Side-chain substitutions in a minibinder against ribosomal silencing factor RsfS

A tryptophan on a β-strand marks the binding site on bacterial ribosomal silencing factor RsfS, in a hydrophobic patch bordered by charged residues. A 93-residue helical minibinder is varied against this site. All structures and effects described here are predictions from models, and none has been tested by experiment.

Target sequence: MEEGERRRLRLFLDSIAEKKGERTVVLDLRELSTTVDYFVITEGSTDKQVEAIAVNIMERLDGPAPITEGLDSKRWVVLDYGDVMIHIFQPEVRRFYDLEGLWGETELEVDGGTSS

Starting binder: GLSPEEMLEISFKIAQKIREYFSGNLDAFTDEELEEAAEVLRKGIKEYEEARAQRPPGPSPGEILAQEVYFYSKIFLSSVEKIREKVAERKAQ

Binder helix 3 initially lies across target W76, Y97, L99 and W103, while helix 1 meets target L32, F96 and L102. Each candidate is made from the baseline, the best design so far, and compared with it. Substituted positions always belong to the binder.

1. The predicted effect of Q to E at position 67 with F to I at position 71 is strongly negative. In baseline helix 3, Q67 grazes the target loop around G70, and F71 rests on target E69, G70, W76 and V78. The candidate cannot be placed reliably on the target, so no new contacts explain the loss. The baseline stands.

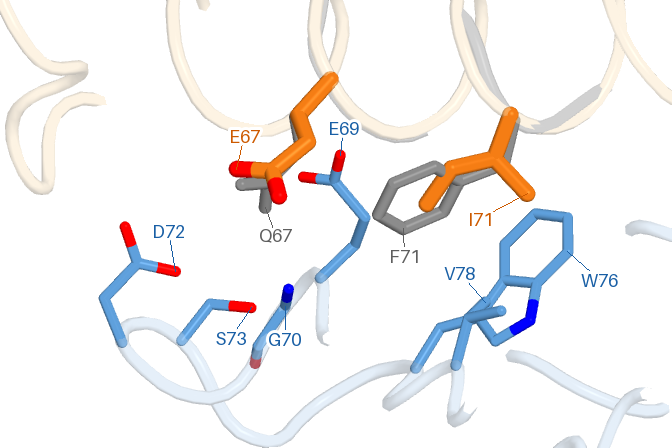
Q to E at position 67 and F to I at position 71 are overlaid on the baseline pose near target E69, W76 and V78, with old side chains gray, new ones orange and target residues blue. Here and below, any dashes link polar atoms that lie close in one sampled model; the discussion ignores those that don't recur across predictions.

2. The candidate with F to L at position 22 and E to Q at position 68 is predicted to perform far worse than the baseline. F22, in helix 1, contacts target L32 and W103. E68, in helix 3, forms a salt bridge with target R75 and a hydrogen bond to target Y97. No dependable pose emerges. Losing the charge that pairs with R75 is a plausible cause, although it is not isolated.

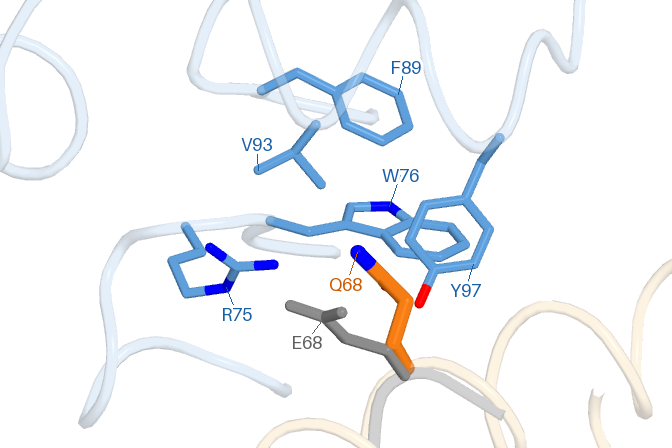
E to Q at position 68 is overlaid on the baseline pose beside target R75, W76 and Y97.

3. With F to I at position 71 and K to I at position 82, binding is predicted to be better. I71 keeps target E69, W76 and V78 but leaves G70; further along helix 3, I82 keeps target L32, S33 and T34 but leaves E31. Binder I18 and R19 gain contacts with target L102 and D98 respectively, while binder S78 and S79 lose hydrogen bonds to the target backbone. Compact side chains may let the helices settle differently, but neither substitution can be credited alone. Both are carried forward.

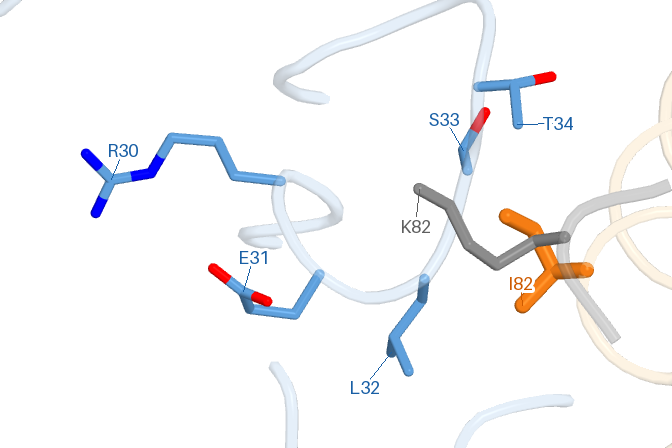
K to I at position 82 is shown with target E31, L32, S33 and T34.

4. Carrying I to S at position 64 and I to W at position 75, the binder is expected to bind far worse. In helix 3, position 64 trades contact with target S73 for a hydrogen bond to target R75. I75 sits among target F39, W76, L99 and W103; the tryptophan reaches target V36 and M85 but loses W76, and binder Y72 loses its hydrogen bond to the target backbone. The indole may be too bulky for this hollow, though serine could contribute. Neither is kept.

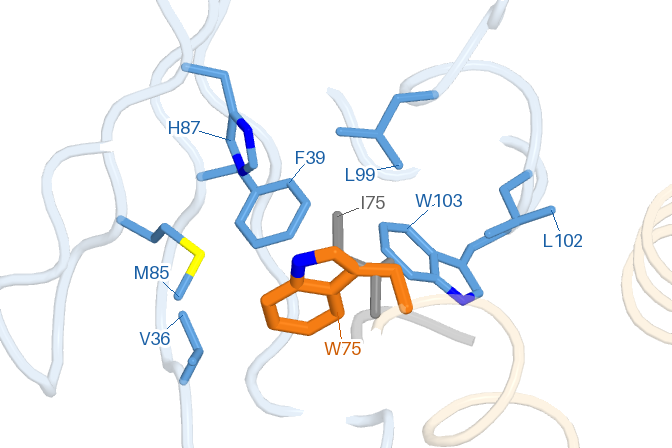
I to W at position 75 is shown among target V36, F39, M85, L99 and W103.

5. R to G at position 19 with E to N at position 85 strongly disfavors predicted binding. R19, in helix 1, holds target D98 by a salt bridge and a backbone hydrogen bond, and lies against target G101 and L102. Glycine only brushes L102 and generally destabilizes helices. Position 85 loses just a glancing contact with target T34, so the arginine is probably the greater loss.

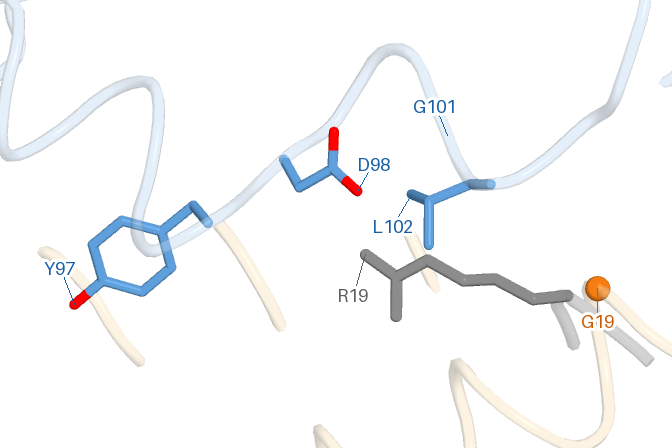
R to G at position 19 is shown opposite target D98, G101 and L102.

6. The computed effect of F to L at position 76 is positive. Both side chains reach from helix 3 to target L102, and binder Y72 loses its hydrogen bond to the backbone of target Y97. Leucine may fit the space more easily, but the contacts do not explain the gain. This candidate becomes the baseline.

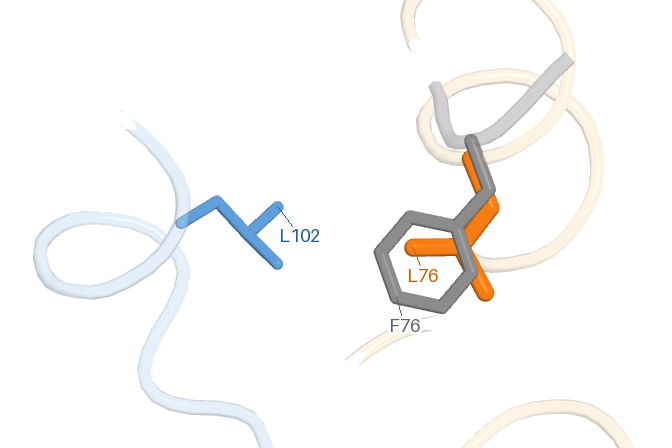
F to L at position 76 is shown beside target L102.

7. The candidate with Q to V at position 67 and Y to I at position 72 is predicted to perform on par with the baseline. Position 67 remains marginal. I72 keeps the tyrosine's contacts with target W76 and Y97 but not L99, while binder F12 gains target Y97. An aliphatic side chain appears adequate here, but the baseline is retained, as after any tie.

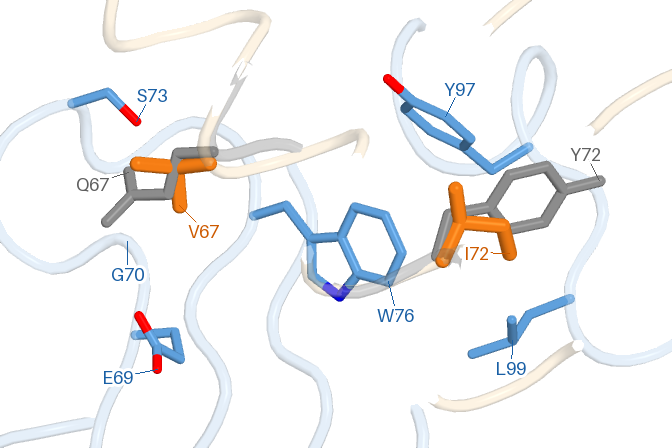
Y to I at position 72 and Q to V at position 67 are shown with target E69, W76, Y97 and L99.

8. With F to K at position 12 and K to L at position 86, binding is expected to be comparable. In helix 1, F12 leans on target F96, which lysine only skims. In helix 3, position 86 gives up a faint contact with target E31. Both contacts seem dispensable.

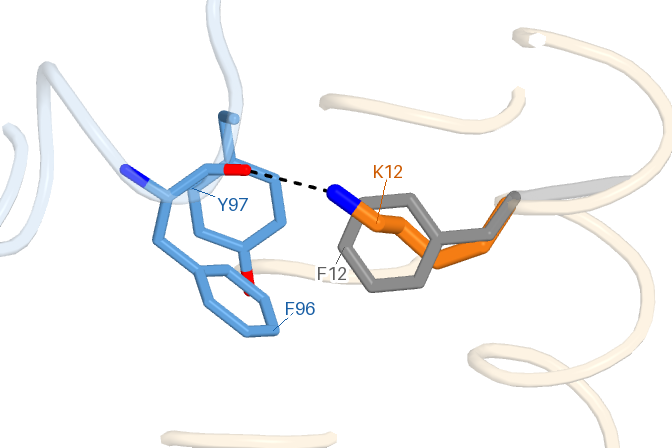
F to K at position 12 is shown near target F96 and Y97.

9. Carrying P to S at position 56, the binder is predicted to bind like the baseline. Neither residue at this loop position makes lasting contact with the target, which probably accounts for the indifference.

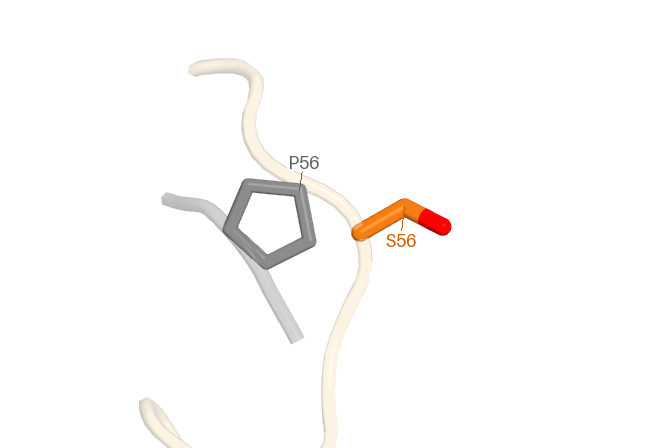
P to S at position 56 is shown, with no target residue near enough to draw.

10. F to M at position 12 with Q to E at position 67 has a neutral influence on modelled binding. Methionine contacts target F96 and Y97. E67 hydrogen-bonds to the backbone of target G70 but approaches the like charge of target E69, which gains a salt bridge with binder K74. These effects may cancel. E67 and I71 coexist here, so the loss in candidate 1 apparently depends on the surrounding sequence.

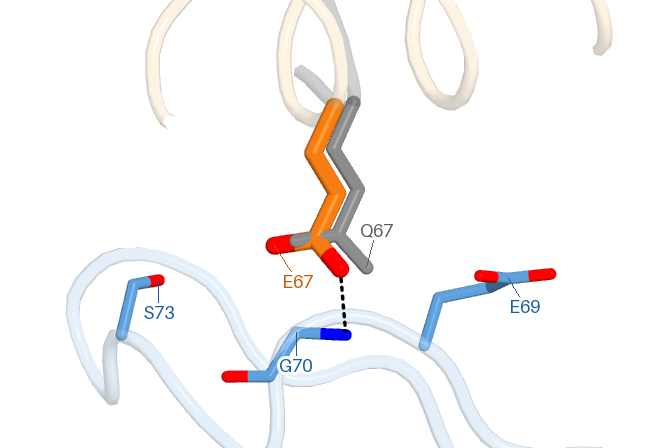
Q to E at position 67 is shown with target E69, G70 and S73.

11. The predicted effect of R to E at position 52 with I to K at position 82 is neutral. Position 52, in helix 2, loses its salt bridge with target E69. The restored lysine spans target E31 to T34, and binder S78 gains hydrogen bonds to target T34 and T35. Either these gains offset the lost bridge, or neither position matters much.

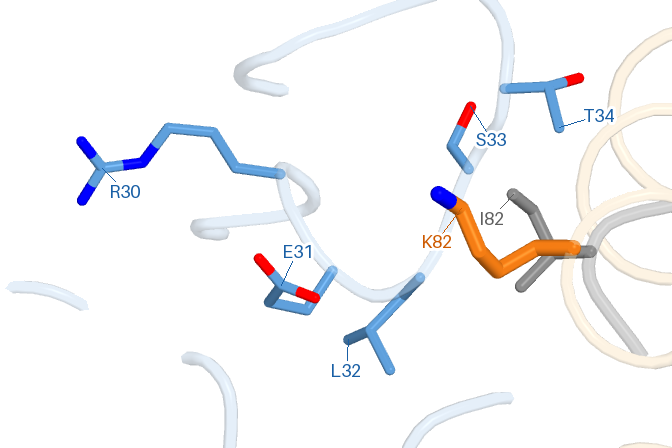
I to K at position 82 is shown along target R30 to T34.

12. The candidate with F to D at position 22 and E to L at position 68 is predicted to perform far worse than the baseline. It has no reliable pose, leaving only the old contacts to reason from. Aspartate would bring a charge to hydrophobic target L32 and W103, and leucine could neither pair with target R75 nor hydrogen-bond to target Y97. Either mismatch might be responsible.

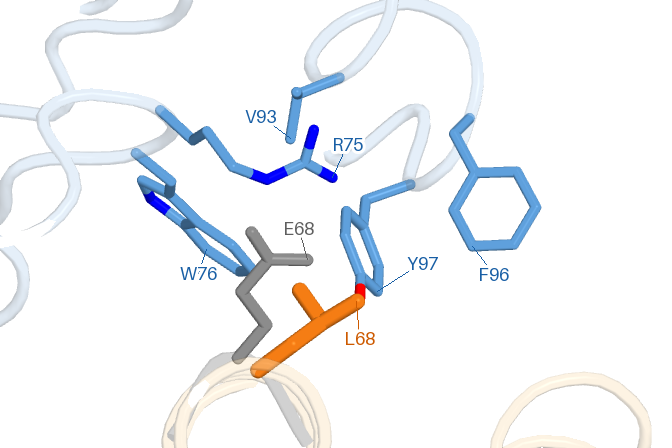
E to L at position 68 is overlaid on the baseline pose near target R75, W76 and Y97.

13. With S to A at position 79, binding is expected to be comparable. This helix 3 serine hydrogen-bonds to target W103, whereas alanine rests against the ring, and binder I75 loses its contact there. A small nonpolar contact apparently serves as well as the hydrogen bond.

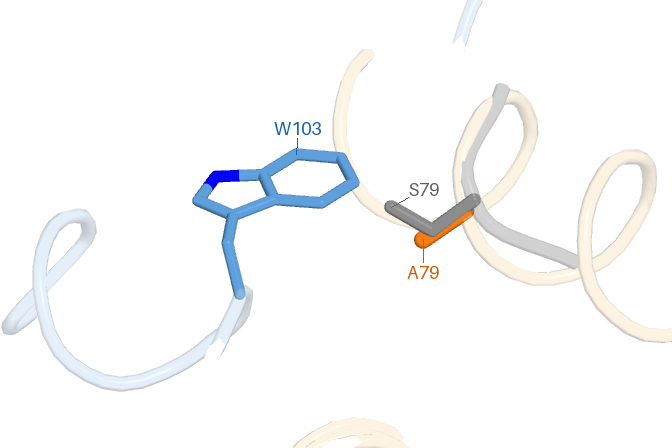
S to A at position 79 is shown beside target W103.

14. Carrying E to S at position 85 and K to H at position 86, the binder is computed to bind like the baseline. The original residues, late in helix 3, only graze target T34 and E31 respectively, and their replacements make no persistent contact. Their charges seem to add little.

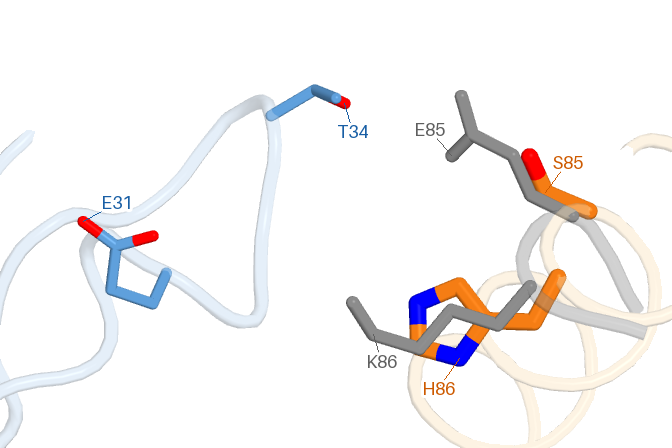
E to S at position 85 and K to H at position 86 are shown with target E31 and T34.

15. F to M at position 12 with Y to H at position 70 has a neutral influence on predicted binding. Methionine again reaches target F96 and Y97. In helix 3, histidine turns the tyrosine's packing against target E69 into a hydrogen bond, and binder K74 replaces binder R52 as that glutamate's salt-bridge partner. E69 seems to accept several arrangements.

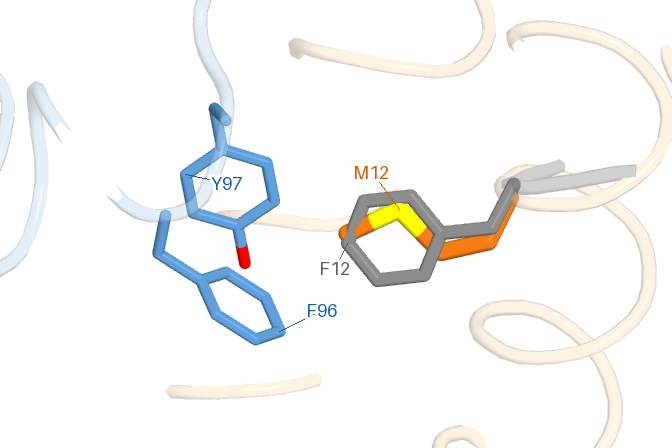
F to M at position 12 is shown against target F96 and Y97.

16. The candidate with F to M at position 22 is predicted to perform on par with the baseline. Methionine preserves the contacts with target L32 and W103, although binder R19 loses a hydrogen bond to the backbone of target Y97. A ring thus appears unnecessary, which points toward position 68 in candidate 2 without clearing leucine at 22.

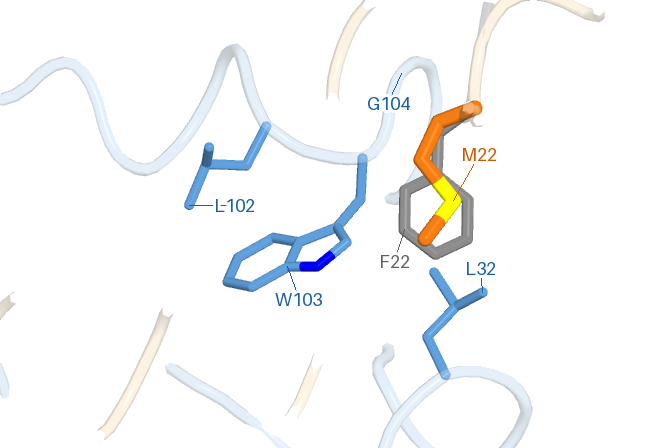
F to M at position 22 is shown with target L32, L102 and W103.

The best design is candidate 6, which is predicted to bind far better than the start. It carries F to I at position 71, F to L at position 76 and K to I at position 82.

Final binder: GLSPEEMLEISFKIAQKIREYFSGNLDAFTDEELEEAAEVLRKGIKEYEEARAQRPPGPSPGEILAQEVYIYSKILLSSVEIIREKVAERKAQ

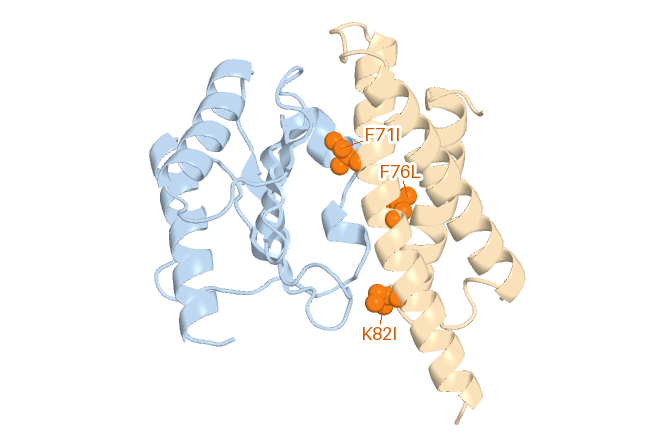
The final complex is shown with the target pale blue, the binder pale orange and the side chains that differ from the start as orange spheres.

The predictions favor a binder whose helix 3 presents aliphatic side chains: isoleucine at 71 against target W76 and V78, isoleucine at 75 between target W76 and W103, and leucine at 76 against target L102. Only the last has its advantage shown by a single substitution. Positions 22 and 72 appear to suit hydrophobic residues, which need not be aromatic, and 79 accepts serine or alanine. Around this core, the models favor glutamate at 68 for target R75 and Y97, and arginine at 19 for target D98.

Binder positions 12, 52, 56, 70, 82, 85 and 86 appear more permissive, while 67 depends on context. The changes to avoid, each inferred from paired substitutions, are removing the charge at 68, glycine at 19, a bulky ring at 75 and an acid at 22.